Engineer: This site mixes oily side chains with acids and amides, mostly on helices, so a binder has to bury the first kind without stranding the second. The target is PaaI, a phenylacetate-CoA oxygenase subunit from Bacteroidota.

Its sequence is: MDKDLLNYTIRLGDNCLVLGQRMSMWCSNGPTLEEDIALANISLDLFGQATAFYSFAEEIDNKNTADDIAFKRDANKFSNYLIVELDNTNFGFTIVRNFLFDCYQFLFYERLKKSDCKNLSDIAYKSIKEVKYHLRHSTNWLIRLGDGTDQSNRKVQNALNEIWKLQRTF

The starting minibinder, 78 residues long, is: SNHPYDPLQYLYLIYFMFQDKLETGKSKQEFKDKVGIILRETGFSDDEIQRIHNILDGVNSLDEFREKAGEILRILEE

Backbone model:
């Protein structure tokens, strides 16, 4: 049993699950019904990616099911990146956080597709299609908010500056 | 079923929306309404949604959700 591969795989799932959970909070609080549905679809995509990673982790370890990994761990056992657990704060902040994570994930899955680990490369190959959509969504909103009111532009700029500082410390 | 996502993905979404409802004190009716809208927009029937709502009416904690998760999942698989 390869413990490094197990822990790595769980970490990849944790990023998707935690961001998916953050996005699910918008399902009842989004700016419009159409956006609530779009955010729910993004959340559903992320949960699909998380379960794919957790199912592979279950195959490696054969001790915990994917559902055990997803639902039965305390928060302090999660090994996700800091960026995905940032509070939503407001819609503009959420869009900037998602944009930066989507950029990272796209580049990461482009590399993961080339992994010698067939299971991880297959997950990346399938999941990158969803990340392209997520990046398009976050990019389109970033442009809208940047071109919007002075207030929406300031919120986007402030969020970008704050989150960019955190990403550089990874 | 003719849905764009796997039943387990929907179960995760409903679970975390319920967790958010518990943590923020939102009403069960608001939670159920949003779940219903998402399920309807992705192809679930009014009957399937009502059956899930009936189960959720009896769920008041994450432990109770876990106990009913199999019943919810079975409806999502239809």

How do they meet?

Analyst: The binder's first helix lies across the target's Leu17, Leu44, Phe47 and Phe71, while its second sits near the target's Ser28, Asp36 and Ile37. Every structure and binding effect here, however plausible, is computed rather than measured.

Engineer: With the swaps Tyr12 to Asp and Leu13 to Phe, how would the binder fare against the starting design?

Analyst: Likely worse. Tyr12 covers the target's Leu17, Phe47, Thr51, Ala70 and Phe71 and hydrogen-bonds to its Asp67; Asp keeps only the phenylalanines. Phe13 reaches more surface than Leu, but a carboxylate in an oily patch may cost more than that earns. Both swaps are dropped.

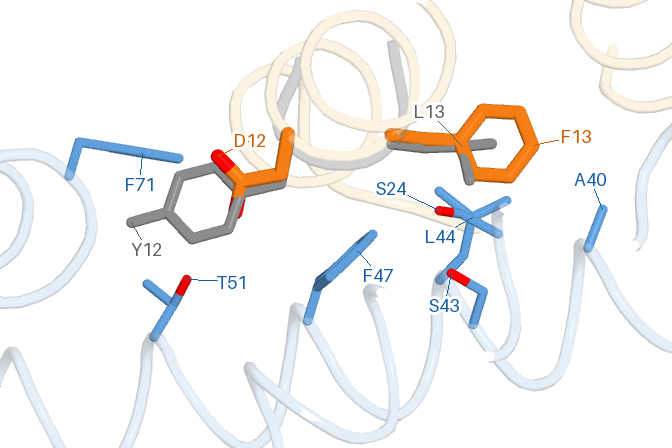
Tyr12 to Asp and Leu13 to Phe near the target's Leu44, Phe47 and Phe71, with old side chains gray, new ones orange and target residues blue. These views use one predicted model apiece and draw its polar contacts as dashes; a bond that most other predictions lack is treated as absent in the text.

Engineer: Tell me what Leu8 to Ile with Tyr12 to Leu does to affinity.

Analyst: It raises the predicted affinity. Ile8 keeps the target's Thr51 and adds its Phe71. Leu12 gives up the bond to the target's Asp67 but still covers Leu17, Phe47 and Phe71, and the binder's Leu11 now meets Phe71 too. Compact hydrocarbon may fit better here, though neither swap can claim the credit alone. This becomes the best design so far.

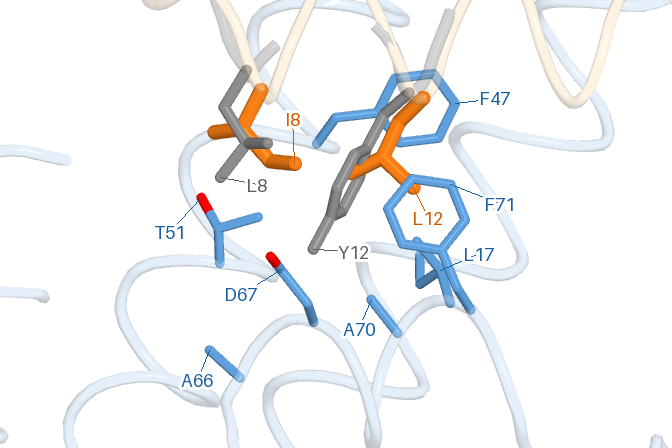
Leu8 to Ile and Tyr12 to Leu beside the target's Leu17, Phe47, Thr51 and Phe71.

Engineer: Does the variant with Phe16 to Tyr, Lys34 to Gln and Ile38 to Leu beat that?

Analyst: No, it is predicted worse. Tyr16 meets the same target residues as Phe, namely Leu17, Gln21 and Phe47, but brings a hydroxyl that may be costly to bury. On the second helix, Gln34 trades a salt bridge with the target's Asp36 for a backbone hydrogen bond at Cys27, and Leu38 adds the target's Ile37. The cause is unresolved, and none is kept.

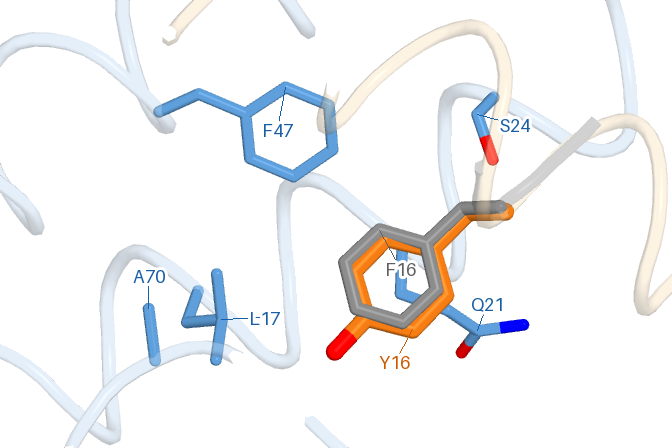
Phe16 to Tyr near the target's Leu17, Gln21 and Phe47.

Engineer: Say what Tyr5 to Lys, Leu13 to Val and Lys34 to Leu do to the interaction.

Analyst: They loosen it sharply in the prediction, which cannot place the binder reliably. The old residues engage the target's Asn41, Leu44, Phe47 and Asp36, so disturbing them together may leave too little anchorage. We discard the set.

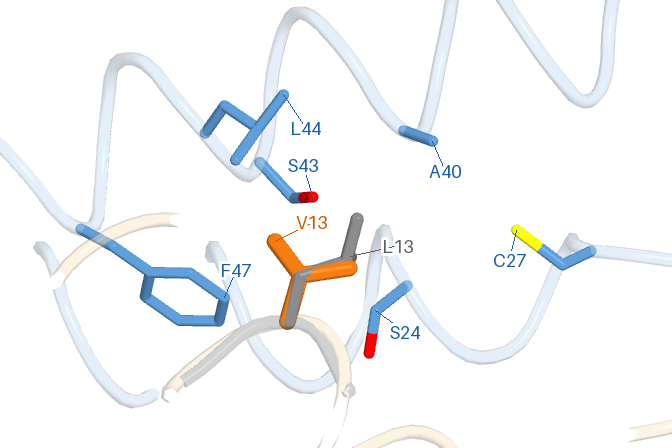
Leu13 to Val near the target's Ser24, Leu44 and Phe47.

Engineer: Does Thr42 to His make a weaker binder?

Analyst: A stronger one, by prediction. From the second helix, Thr only grazes the target's Asn41, whereas the longer His hydrogen-bonds to it. The binder's Tyr5 shifts its own hydrogen bond from that Asn41 to the target's Asp45. Satisfying both polar groups plausibly explains the gain, and His42 joins the best design so far.

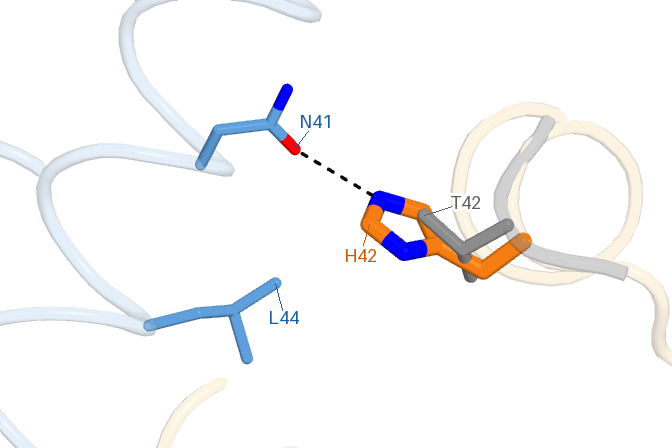
Thr42 to His beside the target's Asn41 and Leu44.

Engineer: How would Ile8 to Tyr with Leu11 to Val compare?

Analyst: Likely on par. Tyr8 keeps the target's Thr51 and Phe71 and adds a hydrogen bond to Asp67. But the shorter Val11 hardly reaches Phe71, and the binder's Leu12 slips off the target's Leu17. Gains and losses may cancel, and neither swap carries forward.

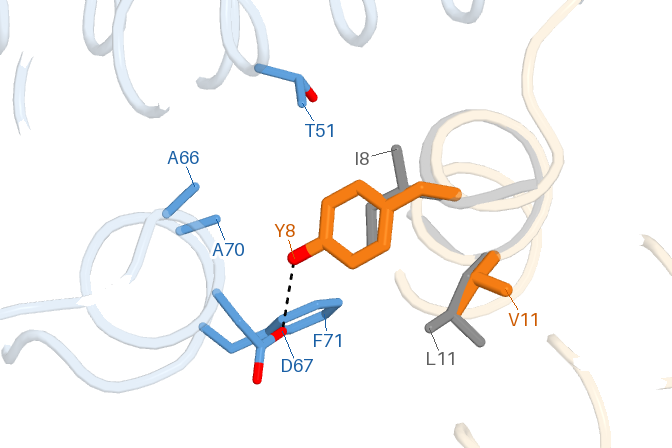
Ile8 to Tyr and Leu11 to Val near the target's Thr51, Asp67 and Phe71.

Engineer: What do Gln9 to Leu and Arg66 to Tyr do to affinity?

Analyst: They lower the predicted affinity greatly. Gln9 hydrogen-bonds to the target's backbone at Leu44, and Arg66, on the fourth helix, does so at Phe71. Leu9 keeps the packing on the target's Phe47 and Gly48 and adds Thr51, but has no polar group; Tyr66 merely brushes the target's Lys72. Losing those backbone bonds probably hurts, so Gln and Arg stay.

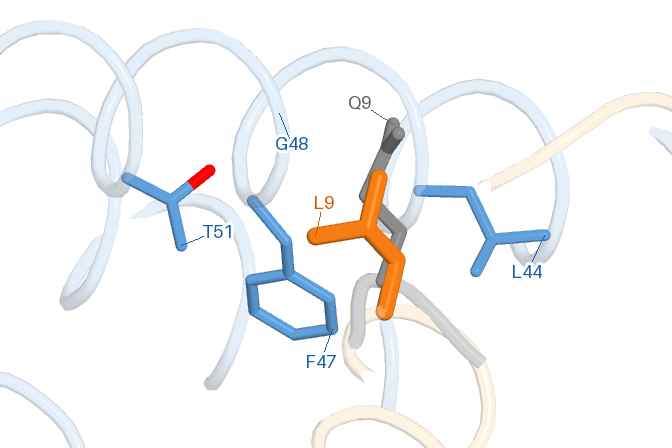
Gln9 to Leu near the target's Leu44, Phe47, Gly48 and Thr51.

Engineer: Is the variant with Tyr5 to Ser and Phe16 to Met the better binder?

Analyst: No, it is predicted far worse. From the loop before the first helix, Tyr5 rests on the target's Leu44 and bonds to Asp45; Ser makes no lasting contact. Met16 retains Phe's partners, though without a rigid ring, and the binder's Arg66 loses its backbone bond. Any of these could contribute, and both swaps go.

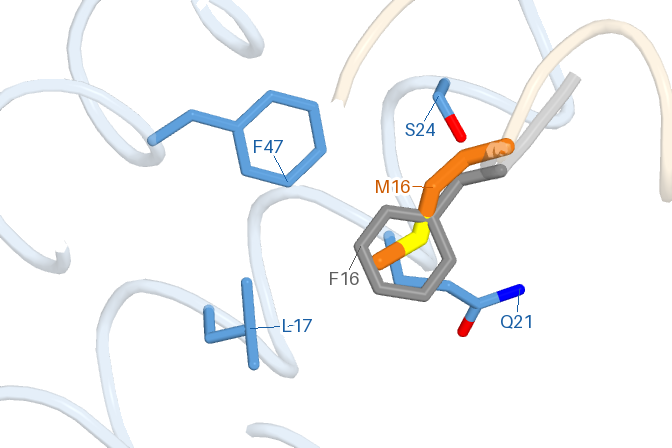
Phe16 to Met near the target's Leu17, Gln21 and Phe47.

Engineer: Say what happens to the interaction with Tyr5 to Phe and Arg66 to Leu.

Analyst: It loosens in the model. Phe5 still lies against the target's Leu44 and Asp45, and Leu66 against its Phe71, but neither can hydrogen-bond. That suggests packing alone falls short at one or both positions. Neither is adopted.

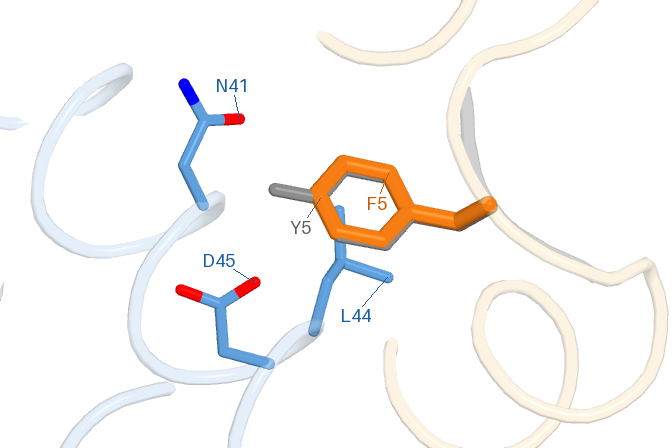
Tyr5 to Phe beside the target's Asn41, Leu44 and Asp45.

Engineer: Do Leu13 to Tyr and Glu41 to Lys weaken the binder?

Analyst: Yes, it is predicted weaker. Tyr13 extends beyond the target's Leu44 and Phe47 to Ser24, Ala40 and Ser43, much as Phe did, and may crowd them. Lys41 still touches the target's Ile37 but reverses the charge, while the binder's Lys34 loses its salt bridge. We keep neither swap.

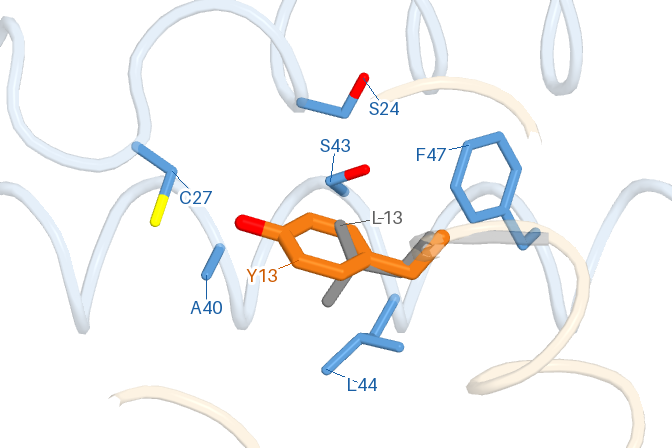
Leu13 to Tyr among the target's Ser24, Ala40, Ser43, Leu44 and Phe47.

Engineer: How would the binder fare with Leu13 to Val and Lys26 to Tyr?

Analyst: Likely far worse. Val13 still touches the target's Leu44 and Phe47, but it is shorter and less suited to a helix. In a loop, Tyr26 bonds to the target's Ser28 where Lys bonded to Asn29. The binder's Ile8 also leaves the target's Thr51 and Arg66 loses its bond, hinting at a shifted fit. Both swaps are set aside.

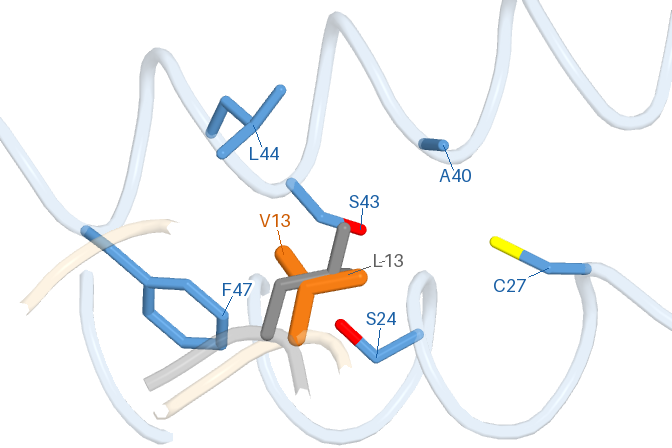
Leu13 to Val beside the target's Leu44 and Phe47.

Engineer: Tell me what Ile37 to Met, on the binder, does to affinity.

Analyst: The predicted affinity is about unchanged. Ile scarcely reaches the target's Leu33, while Met settles against both Leu33 and the target's own Ile37. Extra packing at this edge seems to earn little, so Ile stays.

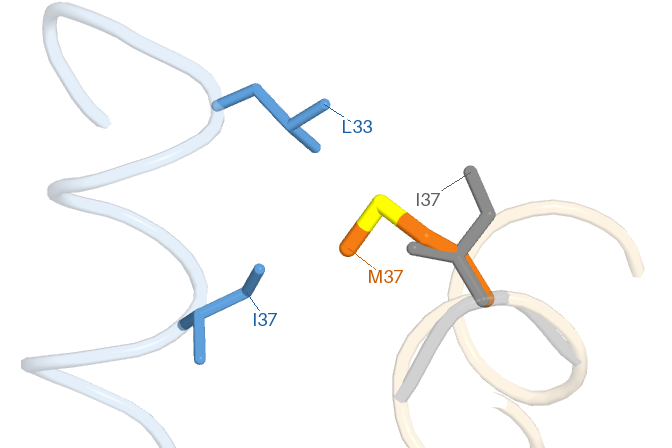
The binder's Ile37 to Met near the target's Leu33 and Ile37.

Engineer: Do Tyr5 to Ser, Leu12 to Met and Leu13 to Val give a better binder?

Analyst: No, a far worse one is predicted. Ser5 loses the target's Asp45 and only skims Leu44, Met12 lets go of its Leu17, and Val13 keeps the same partners with less bulk. The binder's Leu11 and Tyr15 also lose the target's Phe71. The first helix seems less well seated, and all three are dropped.

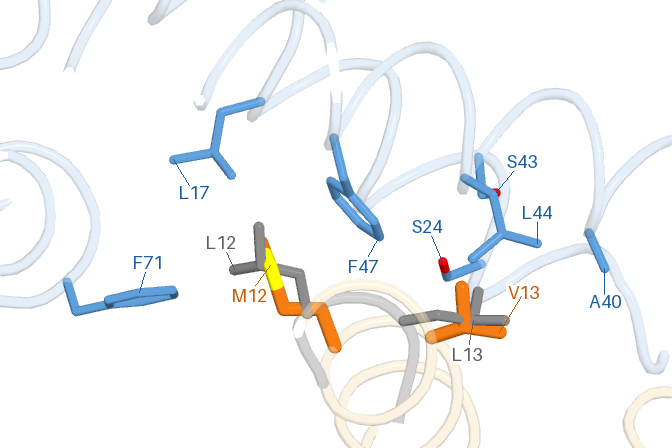
Leu12 to Met and Leu13 to Val near the target's Leu17, Leu44, Phe47 and Phe71.

Engineer: Say what Asp6 to Ser, Lys28 to Met and Ile37 to Glu do to the interaction.

Analyst: They tighten it in the model. Positions 6 and 28 make no sustained target contact before or after, and Glu37 only grazes the target's Leu33 and Ile37, so the contacts do not explain the gain. All three enter the best design so far.

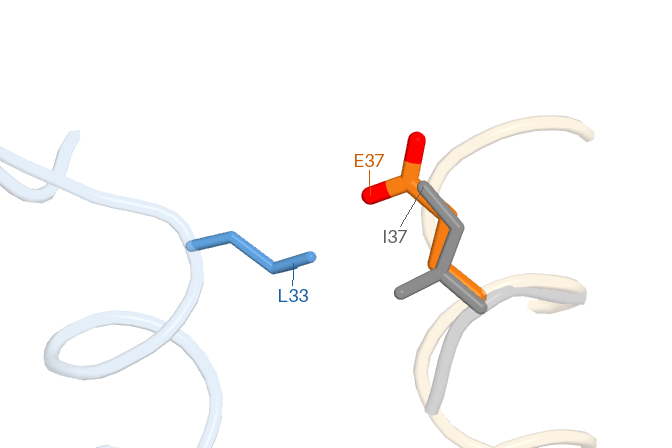
The binder's Ile37 to Glu near the target's Leu33.

Engineer: Is the binder weaker with Tyr15 to Ala, Gln19 to Arg and Asp20 to Glu?

Analyst: Yes, much weaker by prediction. Ala15 removes a ring from the target's Phe71, and Arg19 loses Gln's hydrogen bond to the target's Gln21. Glu20 stays on the target's Met25, so the first two look likelier causes, along with Arg66 losing its backbone bond. None is kept.

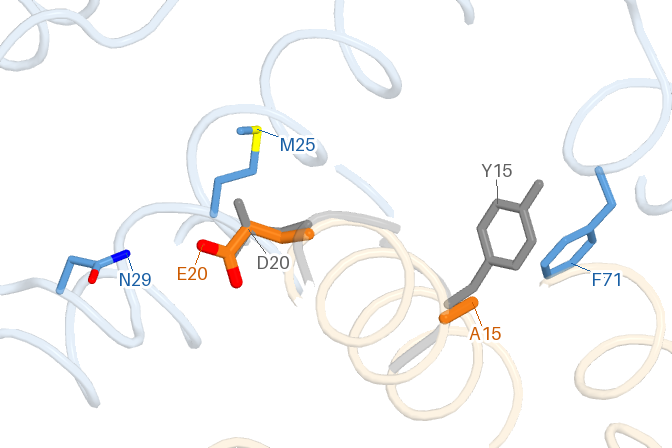
Tyr15 to Ala and Asp20 to Glu with the target's Met25, Asn29 and Phe71.

Engineer: How would Lys34 to Asn fare on its own?

Analyst: Likely level with the best design so far. Asn gives up the target's Cys27 and the salt bridge to Asp36, but hydrogen-bonds to Ser28. The bridge therefore looks replaceable, and may not account for the earlier losses. Lys stays.

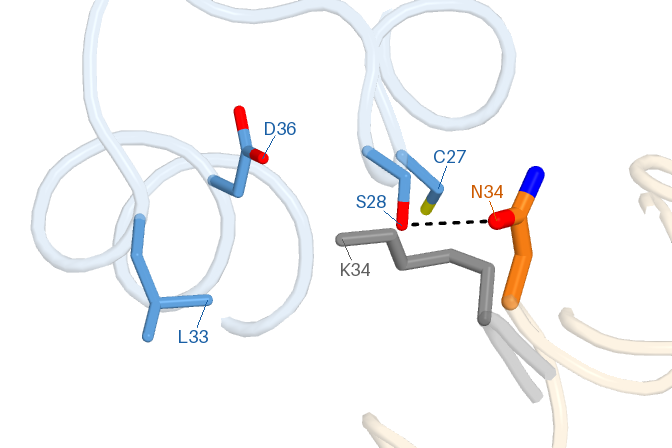
Lys34 to Asn near the target's Cys27, Ser28 and Asp36.

Engineer: What does His42 to Arg do to affinity?

Analyst: It lowers the predicted affinity steeply. Arg keeps the bond to the target's Asn41 and adds one to the backbone of its Ile37, while the binder's Tyr5 stops packing on the target's Asp45. The contacts hardly explain so large a drop; perhaps the long, charged chain fits poorly where a compact ring fits well. His stays.

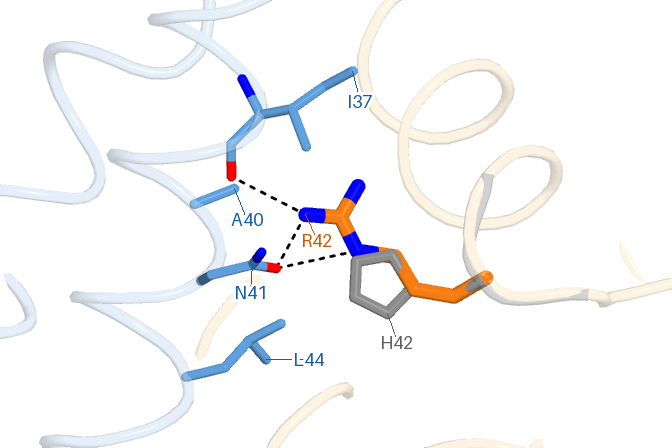
His42 to Arg near the target's Ile37, Asn41 and Leu44.

Engineer: Which design comes out best overall?

Analyst: The one carrying Asp6 to Ser, Leu8 to Ile, Tyr12 to Leu, Lys28 to Met, Ile37 to Glu and Thr42 to His. It is predicted to bind far better than the start, with a confidently modelled interface.

Its sequence is: SNHPYSPIQYLLLIYFMFQDKLETGKSMQEFKDKVGEILREHGFSDDEIQRIHNILDGVNSLDEFREKAGEILRILEE

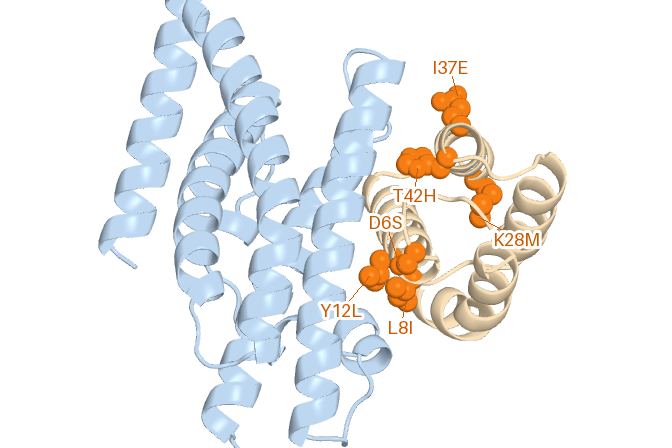
The whole final complex, with the target pale blue, the binder pale orange and side chains that differ from the start as orange spheres.

Engineer: So what does this target want from a binder?

Analyst: The predictions favor a hydrophobic first helix, with Ile8, Leu11, Leu12, Leu13, Tyr15 and Phe16 covering the target's Leu17, Leu44, Phe47 and Phe71. Around it they favor well-placed hydrogen bonds: Tyr5 to the target's Asp45, Gln19 to its Gln21, His42 to its Asn41, and Gln9 and Arg66 to its backbone. Binder positions 34 and 37 tolerate some change.

They disfavor Arg at 42 and, less certainly because those swaps came in groups, a charge at 12, Val or an aromatic ring at 13, replacing Phe16 or shrinking Tyr15, and removing the polar groups at 5, 9, 19 or 66. In these models, touching more of the target is not enough to improve binding.